The target is large ribosomal subunit protein uL22 from unclassified Actinomycetota: MGEPLVLVRAKGKYIRVSPFKIRPLMDQIRGKDFGEARQTLQFSQKLTAEHLLKVLDSAAANAENVKKVSRNELFVSEAYIGEGPTLKRIEFRAMGRTNRINKRTSHITIGLSKKEGS

The starting antibody Fv, with heavy (HC) and light (LC) chains each numbered sequentially: VH: QVQLVQSGAEVKKPGASVKVSCKASGYTFTSYSINWVRQAPGQGLEWMGNIYPDIGATNYNEKFKNRVTMTRDTSTSTVYMELSSLRSEDTAVYYCAREYRFVFDYWGQGTLVTVSS VL: DIVMTQSPDSLAVSLGERATINCKSSQSLRINYNGKSFLTWYQQKPGQPPKLLIYWNSKRASGVPDRFSGSGSGTDFTLTISSLQAEDVAVYYCQNSGTSRYTFGGGTKVEIK

Co-folded model of the target and the binder:
């Protein structure tokens, strides 16, 4: 296997969504051809899908503009999440009480490669 | 001449921790994830998790999530797997493997970790 | 997690005869755009790490003899050794690579009868 691992990558950093919420969607797109992956995200009812869709489209644009490879020749060869900073917040509750809460963030990476046999 | 060379065998007592290294050579270290797989004596293969060396992102098998930590050092092209709170059931050969397009194409030689009192 | 079930647990085959190993996944591993599947076969000889044998169900890794072939689709997969050689004595594992939580079959030990 002498081919480059990934033709292009795109990253979304400091996404204000926890890795737990993004991971199921990442699993749904890994290994899919570009069109299938995009359709999955475009029609998802989860708000977090918008973050993935932006990163996916950015990777595809890089493949088309820089590497001159058509979107229909691509599949999602990498889809992974890095844990970003945890943001500590104060939540105000009734009767003047407060709670400390943690808001997790994520770093998203999507890689595209040429399909074999295309 | 992709190579993954692991650290030597270890003997540990229950409750201790072990840290196994896996040094990569012959390819661009930050371009491929490294997966850890263990094999207890006479048993099958069990995936423990992986690490993406470019940003250090990890995914752990839920079975090990509270006891395993994977890290990397890009300056030495080395990944590490640390397993804490060792039990006798953790006696196994631990393998690192490079992932290419969802396939583990190159494996380290394995590191035997023996947990006994 | 996708459960991978291999059968048989062990298999004894005469030299030169066909060996057949089955693997079943609890969910489809199909790759829609090419009809292949995210299923990998590894060969492991005693005292050695696993070695990549077949990937995407049907593609042989570099240096793997053509007597090894993978077939099946969806959830049912078969590794075939068309003419068993002495060096093929090993344990064979199938692996799900269709999700980010990789799982292995229990293994099939192949021996010479």
């Amino acid at each position: 296997m002498g081919e480059p691992l990934v033709l292009v990558r795109a990253k979304g950093k400091y996404i204000r969504v926890s890795p737990f919420k993004i991971r199921p969607l990442m699993d749904q797109i890994r290994g899919k051809d570009f069109g299938e992956a995009r359709q999955t995200l475009q029609f998802s009812q989860k708000l977090t899908a918008e973050h993935l869709l932006k990163v996916l489209d950015s990777a595809a644009a890089n493949a088309e503009n820089v590497k001159k490879v058509s979107r229909n020749e691509l599949f999602v060869s990498e889809a992974y999440i890095g844990e970003g900073p945890t943001l500590k917040r104060i939540e105000f509750r009734a009767m003047g009480r407060t709670n400390r809460i943690n808001k997790r963030t994520s770093h998203i990476t999507i890689g595209l490669s040429k399909k074999e046999g295309s | 001449q992709v190579q993954l060379v692991q650290s030597g065998a270890e003997v540990k007592k229950p409750g201790a921790s072990v840290k196994v290294s896996c040094k990569a050579s012959g390819y661009t270290f930050t371009s491929y994830s490294i997966n850890w797989v263990r094999q207890a004596p006479g048993q099958g293969l069990e995936w423990m998790g992986n690490i993406y060396p470019d940003i250090g992102a990890t995914n752990y098998n839920e079975k090990f999530k509270n006891r395993v930590t994977m890290t990397r050092d890009t300056s030495t092209s080395t990944v590490y797997m640390e397993l804490s709170s060792l039990r006798s059931e953790d006696t196994a050969v631990y393998y690192c493997a490079r992932e290419y397009r969802f396939v583990f194409d190159y494996w380290g030689q394995g590191t035997l970790v023996t947990v006994s009192s | 997690d996708i459960v991978m079930t291999q059968s048989p647990d062990s298999l004894a085959v005469s030299l030169g005869e066909r060996a057949t190993i089955n693997c079943k996944s609890s969910q489809s591993l199909r790759i829609n755009y090419n009809g292949k599947s995210f299923l990998t076969w590894y060969q492991q000889k005693p005292g050695q790490p696993p070695k990549l044998l077949i990937y995407w169900n049907s593609k042989r890794a570099s240096g793997v003899p053509d007597r090894f072939s993978g077939s099946g689709s969806g959830t049912d997969f078969t590794l075939t050794i068309s003419s068993l050689q002495a060096e093929d004595v090993a344990v064979y594992y199938c692996q799900n690579s269709g999700t980010s939580r990789y799982t292995f079959g229990g293994g099939t030990k192949v021996e010479i009868k």

All structures and effects on binding described here are computed rather than measured.

HC T30D+D54M with LC T99Q is predicted to bind worse than the starting Fv, which remains the reference. In the reference, HC D54 forms a salt bridge with target K11, the LC T99 backbone hydrogen-bonds to target R30, and HC T30 has no stable partner. Methionine cannot keep the salt bridge, a plausible cost, but the design has no reliable pose and no mutation can be singled out.

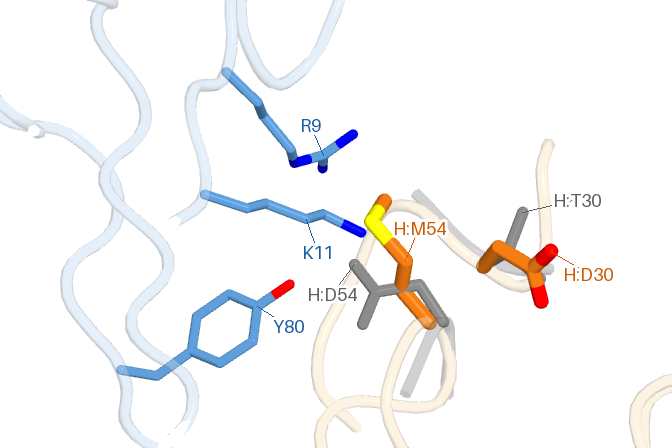
HC D54M+T30D overlaid on the reference pose near target R9, K11 and Y80, with old side chains gray, new ones orange and target residues blue. The close-ups each come from a single predicted structure, whose polar contacts are dashed; the text counts only contacts that most of the models share.

HC R101Q with LC Y33R+S100M comes out behind in the prediction. HC R101 rests against target F75 and pairs with target E116, LC Y33 lies against target D33, F75 and K115, and LC S100 hydrogen-bonds to target D27. The design gives up a charge pair, an aromatic ring and a small hydrogen-bond donor at once, and its placement is too uncertain to show what replaces them.

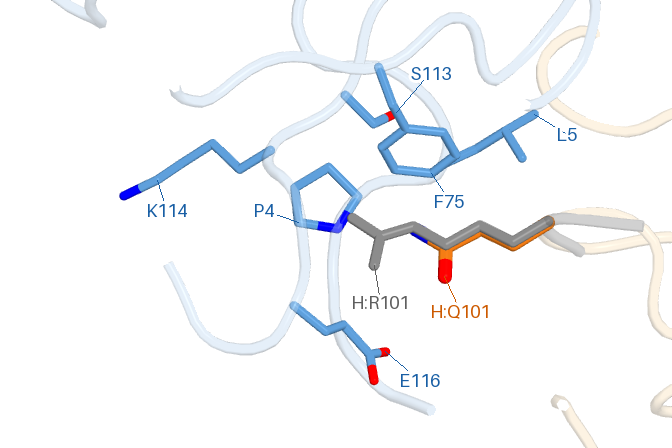
HC R101Q overlaid on the reference pose, with target L5, F75 and E116.

HC S31D+E99K with LC T99L underperforms in silico. HC S31 and LC T99 use their backbones to hydrogen-bond to target R9 and R30, respectively, while HC E99 only grazes target R30. A lysine near that arginine could be repelled, although without a dependable model this is only one possible cause.

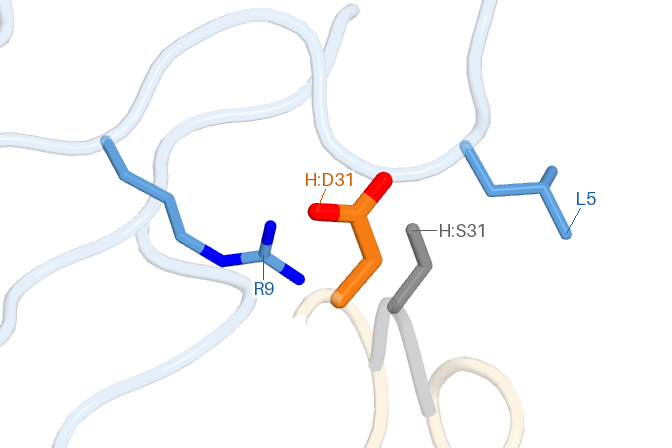
HC S31D beside target L5 and R9.

HC E99N+F102L with LC Y33T is disfavored by the calculation. Besides neutralizing HC E99, it removes two rings: HC F102, which sits against target R30, G31 and S77, and LC Y33, which covers the patch around target F75. Smaller side chains may fill these sites poorly, but their contacts cannot be assigned with confidence.

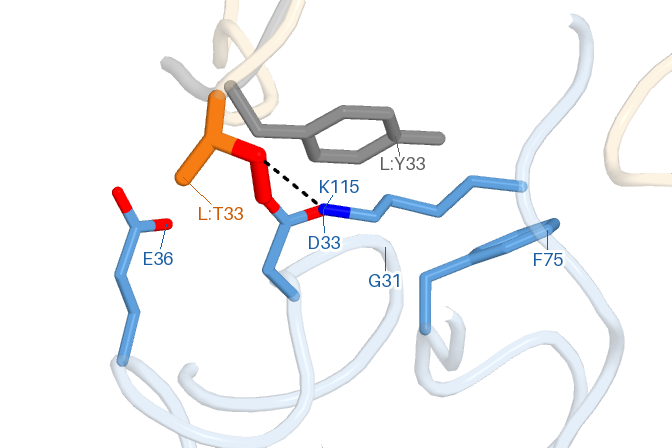
LC Y33T among target D33, F75 and K115.

With HC R101Q alone, predicted binding is improved, and this design becomes the reference. The CDR-H3 residue trades its contact with target F75 and its salt bridge to target E116 for packing against target S77, while HC D105 gains contact with target M1. A shorter, neutral side chain apparently fits well enough to outweigh the lost charge pair. The earlier setback involving this mutation therefore probably reflects one or both of LC Y33R+S100M.

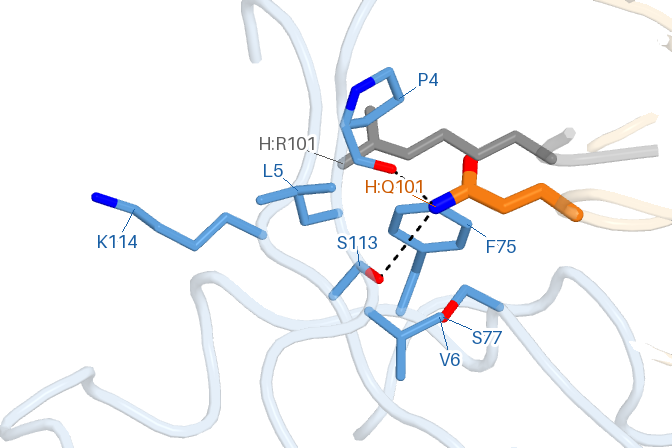
HC R101Q with target P4, L5, F75 and S77.

HC E99S is predicted to bind much worse than the new reference and yields no trustworthy pose. The glutamate only brushes target R30 and Y80, so direct contacts do not explain so large an effect. It may offset nearby positive charge or support the shape of CDR-H3.

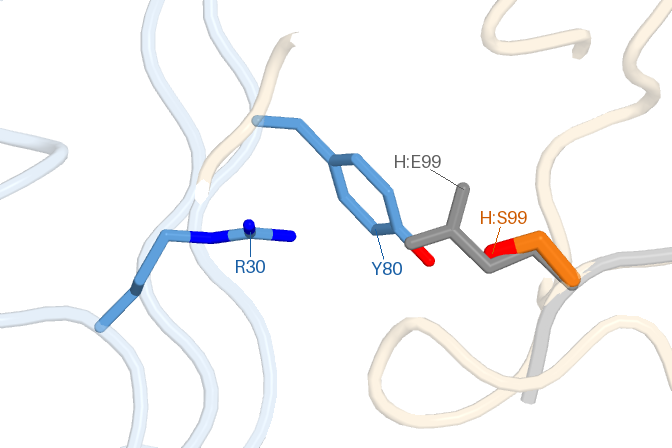
HC E99S superimposed on the reference pose near target R30 and Y80.

HC Q101S comes out far behind in the prediction. Glutamine lies against target S77, whereas the serine design cannot be placed reliably. Since glutamine also beats arginine, the site may prefer intermediate length, with serine too small to fill it.

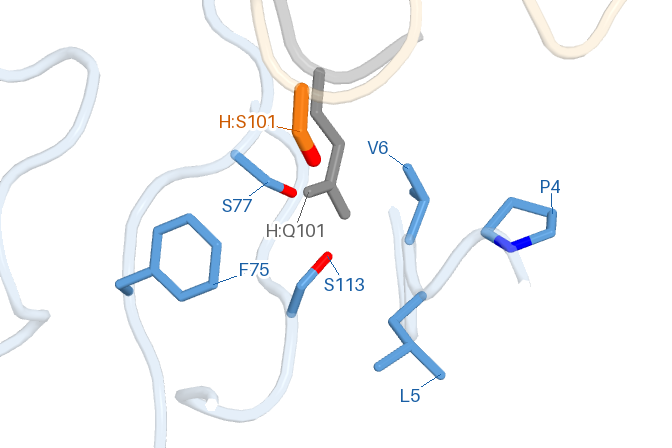
HC Q101S alongside target L5, F75 and S77.

LC T99G is strongly disfavored by the calculation. The reference hydrogen bond to target R30 comes from the backbone, which glycine retains in principle, yet no convincing complex emerges. Branched threonine may hold CDR-L3 in a bonding conformation that flexible glycine does not maintain.

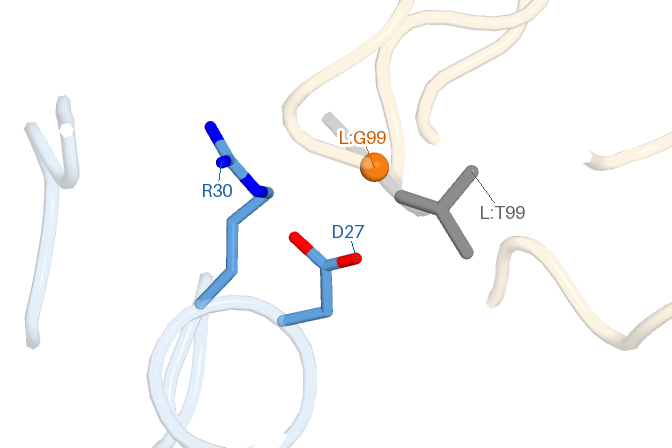
LC T99G next to target D27 and R30.

For HC D54L+N59S+F102S, predicted binding is sharply reduced. In the reference, HC D54 pairs with target K11, HC N59 hydrogen-bonds to target R23, and HC F102 nestles against target R30, G31, S77 and E78. Losing a charge, an amide and a large ring could weaken all these sites, but the new geometry is uncertain and their shares cannot be separated.

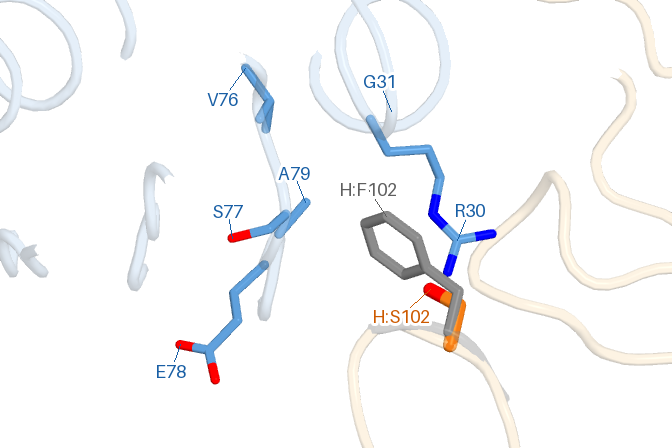
HC F102S overlaid on the reference pose among target R30, G31, S77 and E78.

HC Y32N+Y100S outperforms the reference in silico and replaces it. HC Y32 has no persistent contact, and the asparagine just reaches target R9. HC Y100 packs against target M1 and P4 and hydrogen-bonds to the latter's backbone, whereas serine only skims target M1 and L5.

Elsewhere, the HC T30 backbone gains a hydrogen bond to target R9, and HC D54 gains packing and a hydrogen bond with target Y80. HC S33, Q101 and F102 lose their packing against target Y80, S77 and E78, respectively. Removing bulk may let the loops settle more favorably overall, though neither mutation can be credited alone.

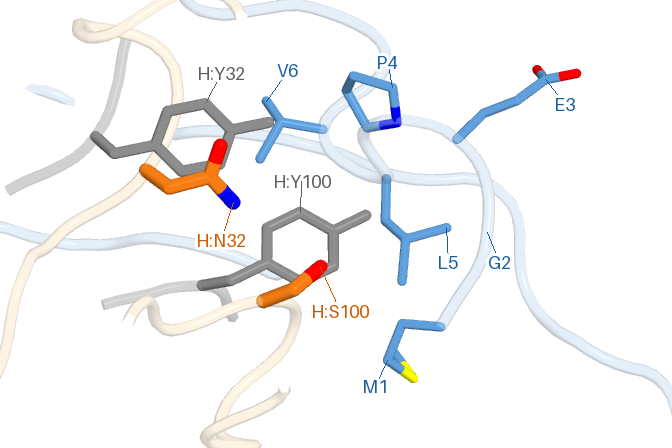
HC Y100S+Y32N with target M1, P4 and L5.

LC S97R underperforms by a wide margin in silico. The serine backbone hydrogen-bonds to target R30, and the arginine design has no well-defined binding position. A long, positive side chain could crowd this part of CDR-L3 or repel the target arginine.

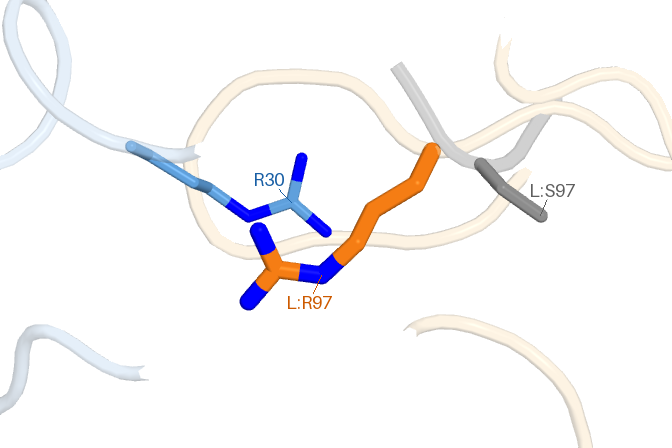
LC S97R superimposed on the reference pose beside target R30.

HC S100T+Q101T with LC T99S is predicted to bind worse. HC position 100 stays at the fringe of the interface, while HC position 101 moves from target L5 and F75 to target P4, F75 and S77. LC W56 also picks up target P4. However, LC S99 keeps only a glancing contact with target R30 in place of the backbone hydrogen bond, and HC T30 loses its bond to target R9. The added packing seems not to compensate for these polar losses.

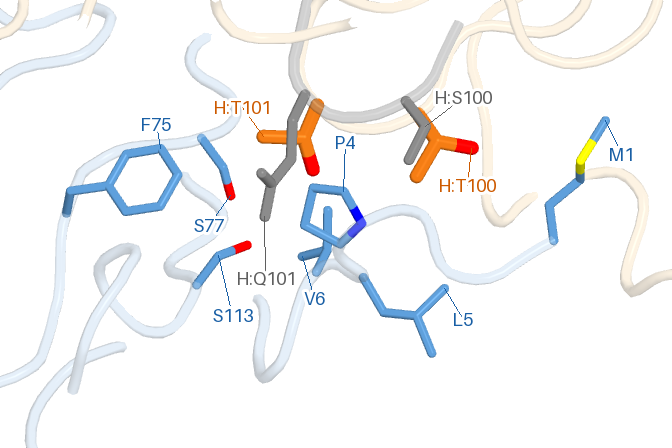
HC Q101T+S100T near target P4, L5, F75 and S77.

With HC T30E plus LC Y33I, predicted binding is reduced. HC E30 preserves the backbone bond to target R9, and LC I33 keeps the tyrosine's packing partners while adding target K32. The surrounding network changes more: LC R30 gains hydrogen bonds to the backbones of target D27 and Q28, but LC N32 and G98 lose theirs to target E36 and R30, respectively, and LC W56 leaves target E116. These indirect losses may account for the result.

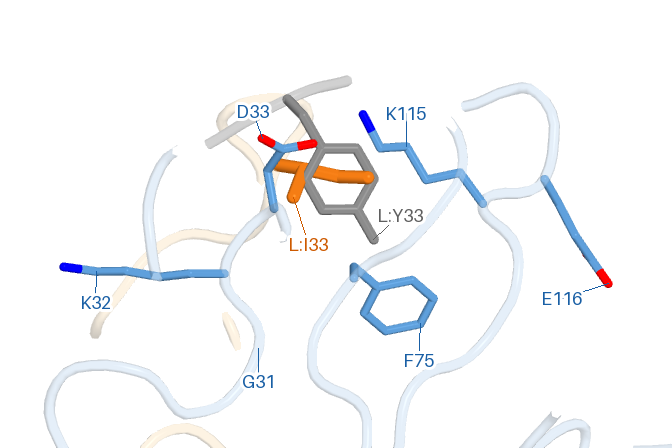
LC Y33I with target K32, D33, F75 and K115.

HC I55P+T58K with LC I31K comes out ahead in the prediction and becomes the reference. The pose shifts: where HC I55 lies against target Y80, proline meets target K13 and H107. The other two positions go from no lasting contact to direct engagement. HC K58 makes a backbone-to-backbone hydrogen bond with target E83, and LC K31 bonds to the target R30 backbone while packing against target R30 and G31.

Target Y80 now rests against HC S33 and N50 and hydrogen-bonds to the latter. In exchange, HC D54 loses its salt bridge to target K11 and its bond to target Y80, and HC T30 loses its bond to target R9. Proline may reshape CDR-H2 to follow the target strands more closely, but the individual contributions are unresolved.

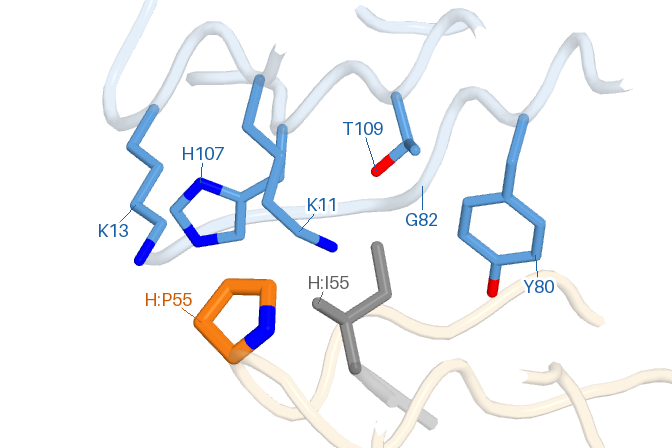
HC I55P among target K11, K13, Y80 and H107.

The best design overall carries HC Y32N+I55P+T58K+Y100S+R101Q and LC I31K. It has a confidently modelled interface and is predicted to bind far better than the starting Fv.

Its sequence: VH: QVQLVQSGAEVKKPGASVKVSCKASGYTFTSNSINWVRQAPGQGLEWMGNIYPDPGAKNYNEKFKNRVTMTRDTSTSTVYMELSSLRSEDTAVYYCARESQFVFDYWGQGTLVTVSS VL: DIVMTQSPDSLAVSLGERATINCKSSQSLRKNYNGKSFLTWYQQKPGQPPKLLIYWNSKRASGVPDRFSGSGSGTDFTLTISSLQAEDVAVYYCQNSGTSRYTFGGGTKVEIK

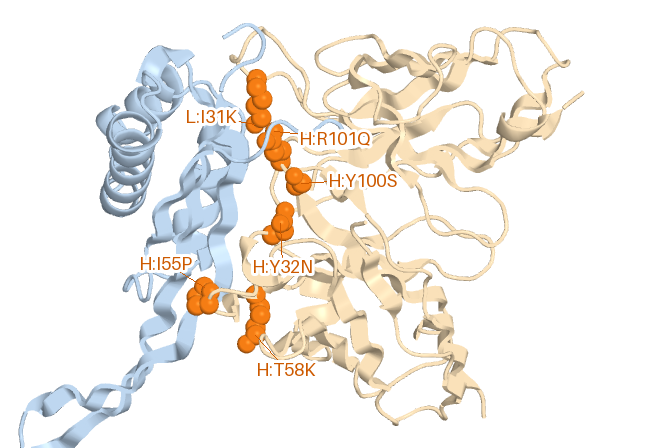
The whole final complex, with the target pale blue, the binder pale orange and side chains that differ from the start as orange spheres.

The predictions favor a binder that surrounds target R30 and covers the strand surface from target F75 to E83. Target R30 takes backbone hydrogen bonds from LC S97 and T99, aromatic packing from HC F102 and LC Y102, and contact from the long side chain of LC K31. Target Y80 is met by small or polar residues at HC S33, N50, A57 and N59 and by the ring of HC Y52, with HC P55 nearby. Target F75 is covered by the aromatics LC Y33 and W56. Around this core, HC D54 pairs with target K13, and LC K36 and K59 pair with target E116.

Single mutations give the clearest preferences: glutamate over serine at HC 99, glutamine over arginine or serine at HC 101, serine over arginine at LC 97, and threonine over glycine at LC 99. Smaller polar residues at HC 32 and 100 are favored as a pair. Replacing HC D54, HC F102 or LC Y33 is disfavored in every combination tried, though none is tested alone. The calculations also argue against treating a residue as free to mutate merely because its contact is faint or made through the backbone.